# A nanobody against a DUF434 domain-containing protein

Target, a DUF434 domain-containing protein from Eubacteriaceae: MANAKRGFVPEDRRNFSSSALPVLQAASSDVCHLLNRGYSLSPTLTFVANHYQLSVRQRLAIMRSVCSTEQREQRTRKIVDPAALKGQTVWIDGFNQIITLEVMACRSPLFLGMDGAVRDLAALRGTYRLIPETAWAVRSLLRFLKSVDVGAAVILLDAPVSNSGRLRQAIFEANAAFGLDLAVPLIRGVDAELSGHNLVMTADSAVLDRCAGWINFTGSLAQQQPYPLIQVWQ

Starting nanobody (VHH): QVQLVEYGGGSVQAGGYLRLSCVASGSTSSIAATGWYRQAPGKERELVASISNYDWEMYADSVKGRFTISRDNAKNTVYLQMNSLKPEDTAVYYCAARDKNSYTSLYWGQGTQVTVSS

Here is the predicted structure of the unmutated complex.
Amino acid sequence: MANAKRGFVPEDRRNFSSSALPVLQAASSDVCHLLNRGYSLSPTLTFVANHYQLSVRQRLAIMRSVCSTEQREQRTRKIVDPAALKGQTVWIDGFNQIITLEVMACRSPLFLGMDGAVRDLAALRGTYRLIPETAWAVRSLLRFLKSVDVGAAVILLDAPVSNSGRLRQAIFEANAAFGLDLAVPLIRGVDAELSGHNLVMTADSAVLDRCAGWINFTGSLAQQQPYPLIQVWQ
Amino acid sequence: QVQLVEYGGGSVQAGGYLRLSCVASGSTSSIAATGWYRQAPGKERELVASISNYDWEMYADSVKGRFTISRDNAKNTVYLQMNSLKPEDTAVYYCAARDKNSYTSLYWGQGTQVTVSS
């Protein structure tokens, strides 16, 4: 219990070892090639992952890292310089961003996507509990927003996720030190809401494909950490 | 292009203190973050503390409240103040730095031994 880390299982030492990496990179290349030819991700990943006998965790890492060349170009063109947030309203995928920061604080595996976003393998599926690392994750998010002098921040939390109200309360309490103009609505359909905006903080691939502009916060913050990201693609 | 050298290791009794220094040379403007790793015999190397160019600090749970990381940019030096040392802190301590242009690798120092006697 005390040694459990968010976003990590013991098999990940083997799943993402240096000796495993060449196979993952070959599989990622095959997936990307087929995506570029118009194949759908889910059946492509199933076929390729079975061919290379990849574990569930390895399959998930490729799913969260690999996109088509066109998706990479489109998503990259929509990245907004954080300095442009001055005086603006930003819409934030709350669990997505906070969970990745918790994984970072736990020093669990983090993955560099082809689109530059940094993603985790926590796979909480609507179950969430605050952990000791949550305080640091929340403060790091608010510190970033303060540093860019954001006008207002809307942190969207998916209402059906366990402890969403407790996380909202923790965010408001942490904001006492930062004084941001902050709303933390609990809603359904966070992805749909985010897709309608032009200044979005998320690493969710579907939102990145649909939104008008996004801030690669987890990528920027990971650059400021002296531990390596896992790149399963080349 | 970046070289890291650790100083300040040694032997102390439990409850004591040490201060480690990591001096960077070469293309030091390319460093985005610096941290201290440690490796005890038979164990994996673990990140103990880190500091970024934005003064964002992280600590392993095992050292929170006892260790403090800091930096002096004029000297290209990062310090680790280790207080209330325990025998389980015994390890080789390595300085590591992230280059702005590398996501997957780090620069490493040669390491300095810290030994804490009970």

The site centered on target residues Leu221 to Leu229, where a helix ended in Gln223 and Gln224 and continued as a loop through Pro226. It also took in a helical face bearing Trp136, Ser140 and Arg143, along with Arg13, Ala105, Arg107 and Leu112. The binder met this surface with all three CDRs and part of its framework. Numbering is sequential along each chain and follows no antibody scheme.

Nothing was measured in the laboratory; all structures and effects on binding were a model's predictions. Each step was made from, and compared with, the best design so far, called the parent.

## 1. T34Q/S50N/S52D/S102N

These four swaps were computed to be strongly unfavorable. In the parent's CDR2, Ser50 lay against target Pro226 and Ser52 against target Gln224, while binder Thr34 and Ser102 made little or no contact. The variant could not be placed reliably. Larger polar groups may have crowded the close CDR2 contacts, but no single swap could be blamed.

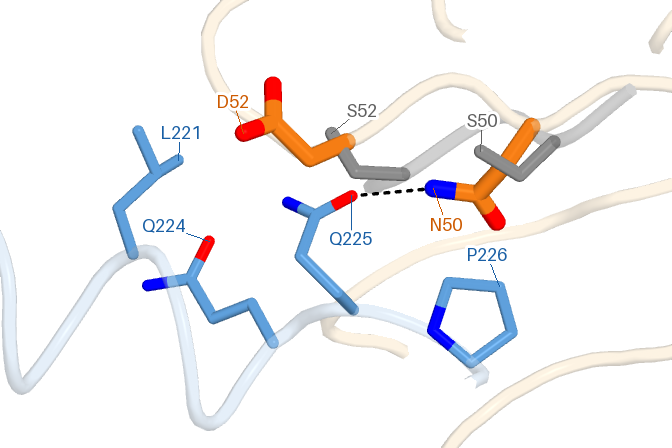
S50N and S52D near target Gln224, Gln225 and Pro226, with old side chains in gray, new ones in orange and target residues in blue. The close-ups each come from a single predicted structure, whose polar contacts are dashed; a bond that most other predictions lack is treated as absent in the text.

## 2. A33G/L106M

A33G/L106M was predicted to diminish binding sharply. Ala33 in CDR1 had nestled against target Gln224, Gln225 and Pro226, and Leu106 in CDR3 had covered target Pro226, Tyr227 and Pro228. No dependable binding mode emerged. Glycine removes a methyl group and methionine replaces a branched chain with a flexible one, so either might have loosened the fit.

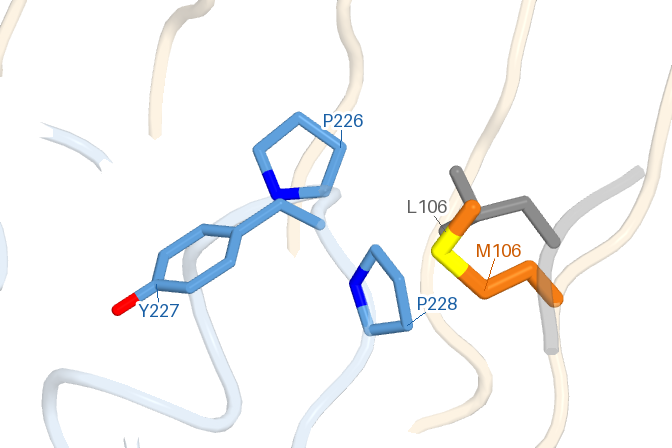
L106M beside target Pro226, Tyr227 and Pro228.

## 3. Y54Q/T104I

This pair was expected to reduce affinity greatly. Tyr54 in CDR2 had rested on target Gln224, whereas Thr104 in CDR3 only grazed target Pro228, Leu229 and Gln231. The swaps removed an aromatic ring and made an edge position hydrophobic, but the variant's placement was too uncertain to show which mattered.

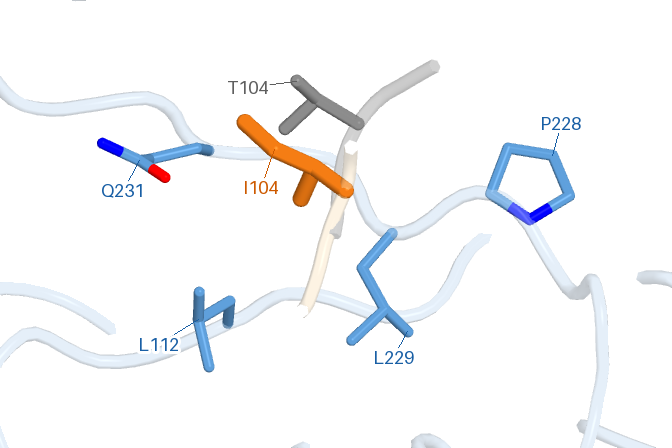
T104I near target Pro228, Leu229 and Gln231.

## 4. A33N/Y59R/S102N/Y103L

The combination was computed to be highly unfavorable, and it gave no convincing complex. Tyr103 in CDR3 had contacted target Leu112, Gln223 and Leu229, with a hydrogen bond between its backbone and that of Leu229. Leucine might not have filled the ring's space, and asparagine might have crowded binder position 33. Y59R also introduced a positive charge where the binder had brushed target Arg107.

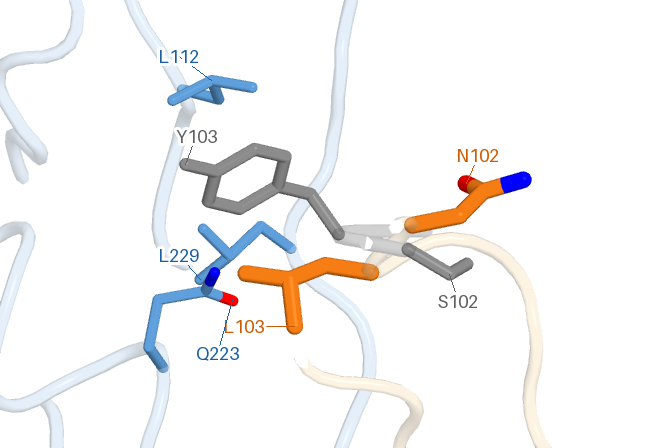
Y103L and S102N, overlaid on the parent's pose, with target Leu112, Gln223 and Leu229.

## 5. S50G/Y59E/Y103T/L106K

These swaps were predicted to diminish binding severely. Binder Ser50 and Tyr103, both in contact with the target loop, were cut down, and a charge replaced Leu106 against the largely nonpolar target stretch from Pro226 to Pro228. Lost packing was a plausible cause. Binder Glu59 could in principle have attracted target Arg107, but there was no reliable pose to support this.

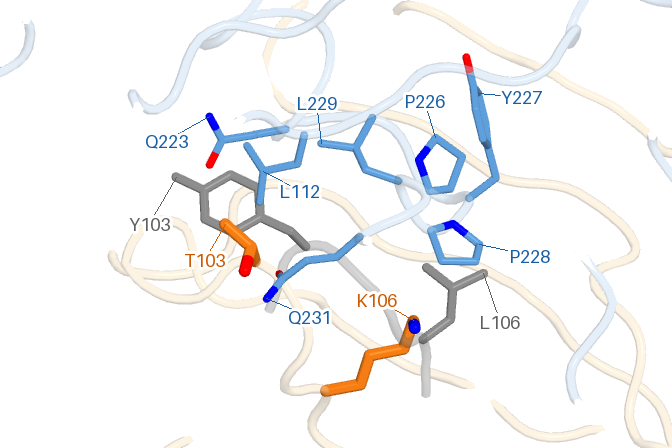
Y103T and L106K with target Leu112, Gln223 and Pro226 to Leu229.

## 6. T34M/G35V

A large reduction in affinity was expected from T34M/G35V. Both CDR1 residues had only skimmed target Pro226, and the variant's orientation was unresolved, so the contacts explained little. Valine needs more room and allows fewer backbone angles than glycine, which may have disturbed the nanobody's own structure.

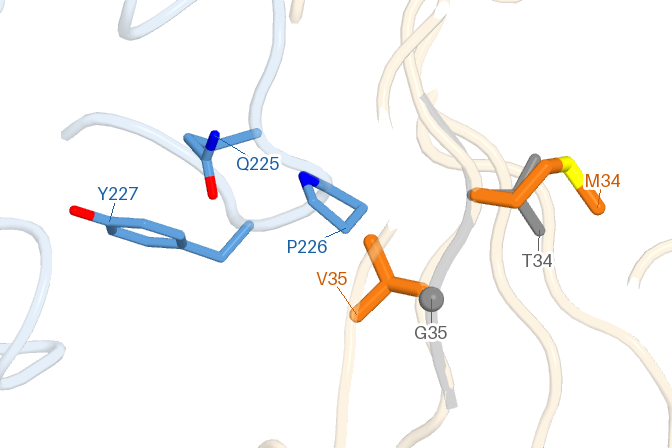
G35V and T34M, superimposed on the parent's pose, near target Gln225, Pro226 and Tyr227.

## 7. A32S/A33F

A32S/A33F was computed to be very unfavorable. Binder Ala32 had been peripheral to target Gln223 and Gln224, but Ala33 had fitted directly against target Gln224 to Pro226. A phenyl ring was probably too large for that space, although no trustworthy complex was available to confirm it.

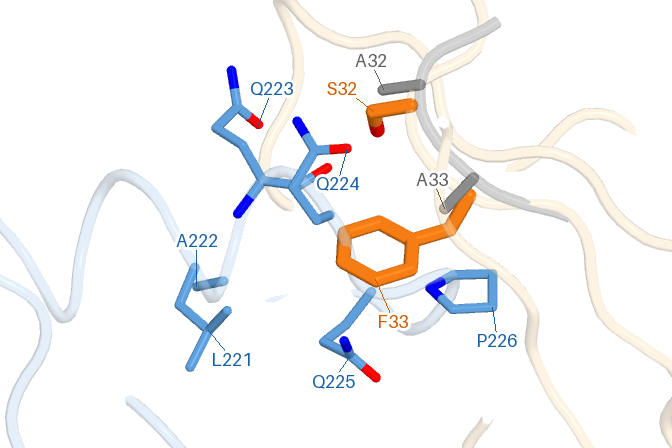
A33F and A32S, overlaid on the parent's pose, with target Leu221 to Pro226.

## 8. W56L/M58L/D99V/N101G

These four swaps were predicted to boost binding greatly, and the variant became the parent. In CDR2, Trp56 had lain against target Arg143 and Leu221, whereas Leu56 met target Trp136. Binder Leu58 kept methionine's contacts with target Ala105 and Trp136, so two aliphatic side chains now faced the indole.

In CDR3, Asp99 and Asn101 had lacked steady target contacts. Val99 now grazed target Gln223, and the backbones of binder Gly101 and Ser102 hydrogen-bonded to that glutamine in place of the Lys100 backbone. Glycine may have let the loop adjust, but the contributions of the two CDRs could not be separated.

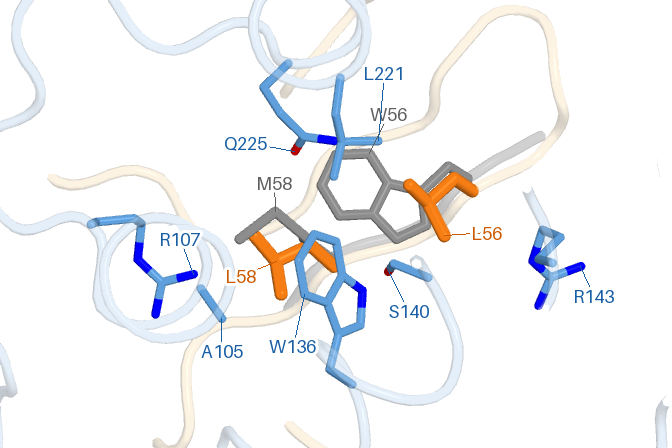
W56L and M58L among target Ala105, Trp136, Arg143 and Leu221.

## 9. A32L/Y54H/Y59W/T104I

This set was expected to reduce affinity steeply. Binder Ala32, Tyr59 and Thr104 had made only glancing contacts, and each became bulkier, while histidine replaced the tyrosine on target Gln224. Crowding at the rim was possible, but without a settled pose the cause remained open.

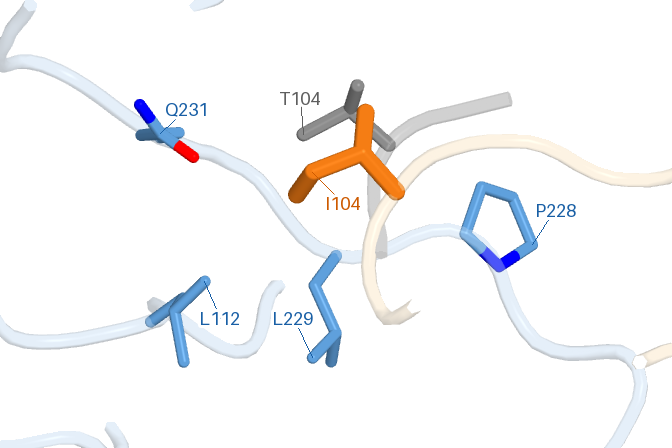
T104I with target Leu112, Pro228, Leu229 and Gln231.

## 10. Y54V/L56N

Y54V/L56N was computed to be favorable, and both swaps were carried forward. Binder Asn56 retained leucine's contact with target Trp136, reached target Arg143 and formed a hydrogen bond to target Ser140. A small amide appeared to suit this partly polar helical face. Val54 touched target Gln224 only lightly, suggesting that the binder could do without a ring there, and framework Leu47 gained contact with target Pro226. Neither swap was tested alone.

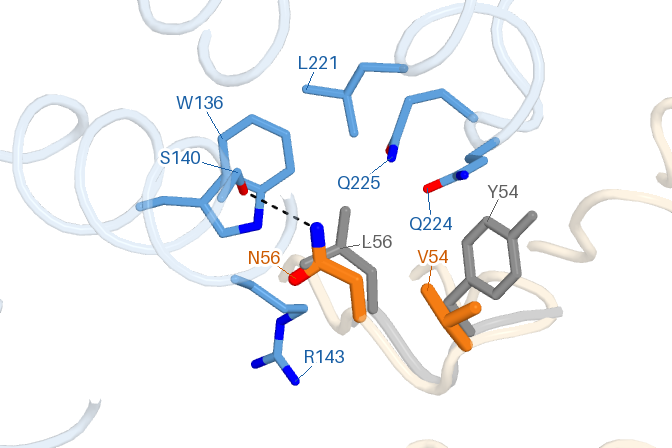
L56N and Y54V with target Trp136, Ser140, Arg143 and Gln224.

## 11. A33R/Y103F

This pair was predicted to diminish binding drastically, and the complex became uncertain. Arginine put a long, charged chain where binder Ala33 had fitted against target Gln224 to Pro226. Phenylalanine kept the ring that had met target Leu112, Gln223 and Leu229 but lacked the hydroxyl. A33R seemed the more disruptive swap, though Y103F could not be assumed harmless.

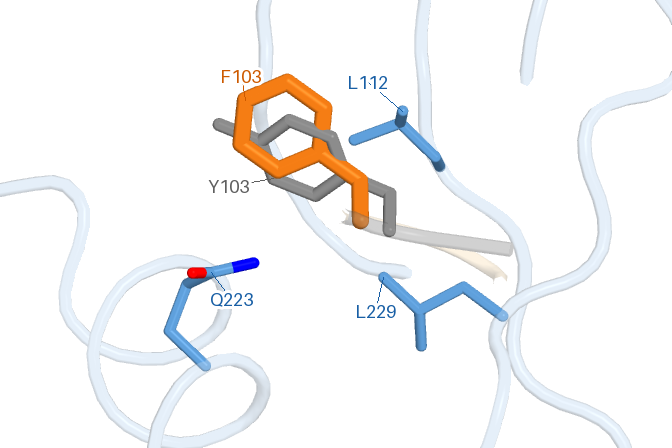
Y103F, superimposed on the parent's pose, beside target Leu112, Gln223 and Leu229.

## 12. T34Y/N53G

T34Y/N53G was computed to be strongly unfavorable. Binder Tyr34 skimmed target Pro226 just as threonine had, and Gly53 lost only a marginal contact with target Gln224. These small differences did not explain the result; altered packing or flexibility within the nanobody may have contributed.

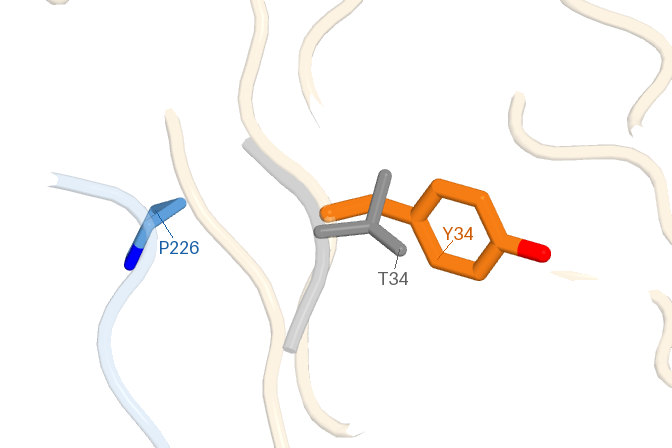
T34Y near target Pro226.

## 13. S102N/S105N

These CDR3 swaps were expected to enhance affinity, and both were kept. Binder Asn102 only brushed target Gln223, giving up the backbone hydrogen bond made by Ser102, while binder position 105 remained in light contact with target Pro228. Elsewhere in the binder, Tyr37 gained a hydrogen bond to target Arg107, Leu106 regained contact with target Tyr227, and Leu47 lost its contact with target Pro226. The benefit was therefore probably indirect. S102N had also appeared in steps 1 and 4, where its companion swaps may have caused the losses.

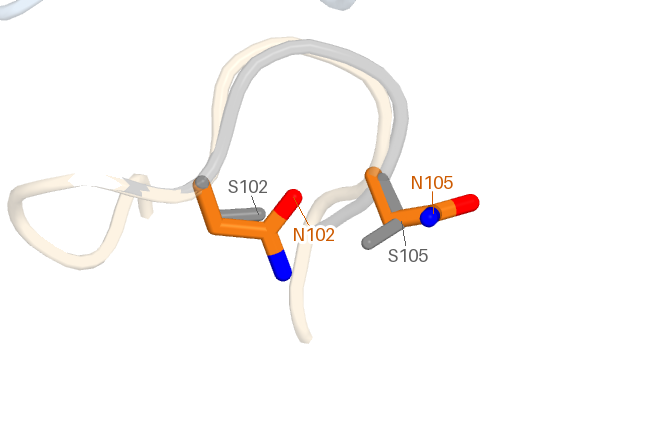
S102N and S105N, with no target residue close enough to be drawn.

## 14. A32L/T34M

A32L/T34M was expected to reduce affinity greatly. Binder Leu32 pressed against target Gln223, which alanine had merely grazed, and Met34 stayed marginal to target Pro226. However, binder Tyr37, Ser50 and Arg98 lost their respective hydrogen bonds to target Arg107, Gln225 and the Ala222 backbone. Added bulk in CDR1 may have shifted the nanobody, gaining local packing at the expense of polar contacts elsewhere.

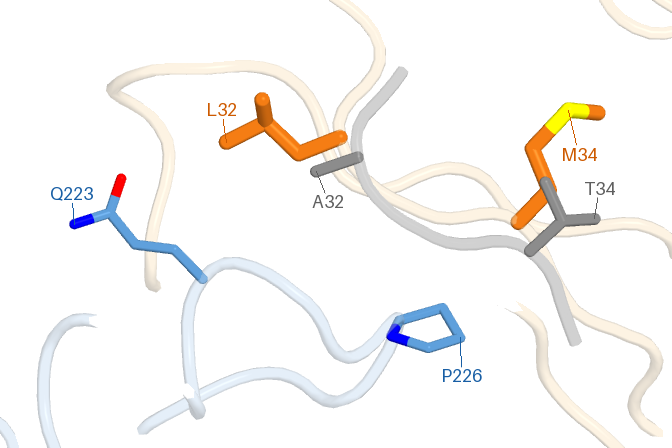
A32L and T34M beside target Gln223 and Pro226.

## 15. S52D/N56I

S52D/N56I was predicted to diminish binding sharply, leaving no well-defined pose. Isoleucine could not reproduce the hydrogen bonds that binder Asn56 made in the parent to target Trp136 and Ser140. Aspartate, as in step 1, put a charge where binder Ser52 had lain against target Gln224, perhaps at a cost in desolvation. Either swap could have been responsible.

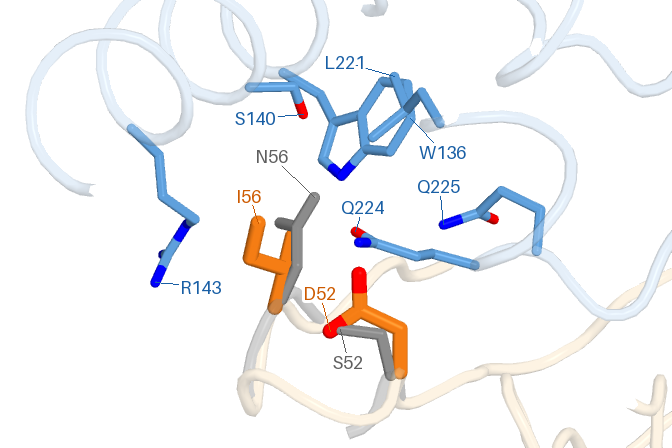
N56I and S52D, overlaid on the parent's pose, with target Trp136, Ser140, Arg143 and Gln224.

## The final design and what the target favored

The best design came from step 13. It carried Y54V/W56N/M58L/D99V/N101G/S102N/S105N and was computed to be far more favorable than the start, with a confidently modelled interface.

Final nanobody: QVQLVEYGGGSVQAGGYLRLSCVASGSTSSIAATGWYRQAPGKERELVASISNVDNELYADSVKGRFTISRDNAKNTVYLQMNSLKPEDTAVYYCAARVKGNYTNLYWGQGTQVTVSS

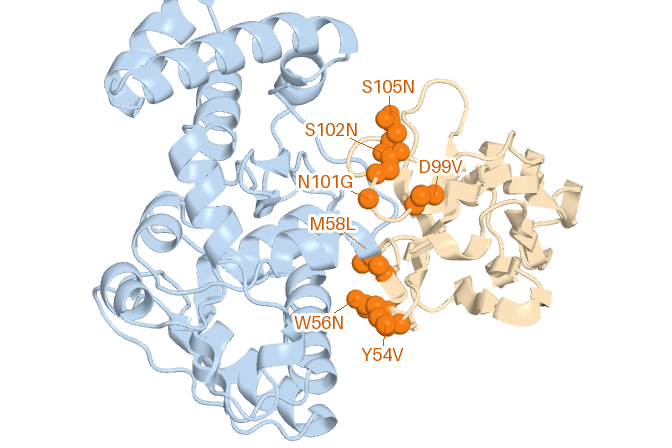
The whole final complex, with the target in pale blue, the binder in pale orange and side chains that differ from the start as orange spheres.

The predictions favored a close fit along target Ala222 to Leu229. On the binder, this meant small side chains at Ala33, Ser50 and Ser52, an aromatic Tyr103 beside target Leu112 and Leu229, and a nonpolar Leu106 over the prolines. Binder Arg98 hydrogen-bonded to the target backbone at Ala222, Gln225 and Tyr227, and the Gly101 backbone engaged target Gln223.

At the target's Trp136 helix, the favored binder pairing was a hydrogen-bonding Asn56 and an aliphatic Leu58. The framework contributed too: Tyr37 and Leu47 met target Arg107, and Glu44 formed a salt bridge with target Arg13. Binder Asp61 remained near the like charge of target Glu133 and was never varied.

The predictions disfavored variants that replaced binder Ala33, enlarged positions 32 to 35, altered Ser50, Tyr103 or Leu106, or carried S52D or T104I. Because every swap came with others, these preferences rested on combinations and did not establish the effect of any one residue.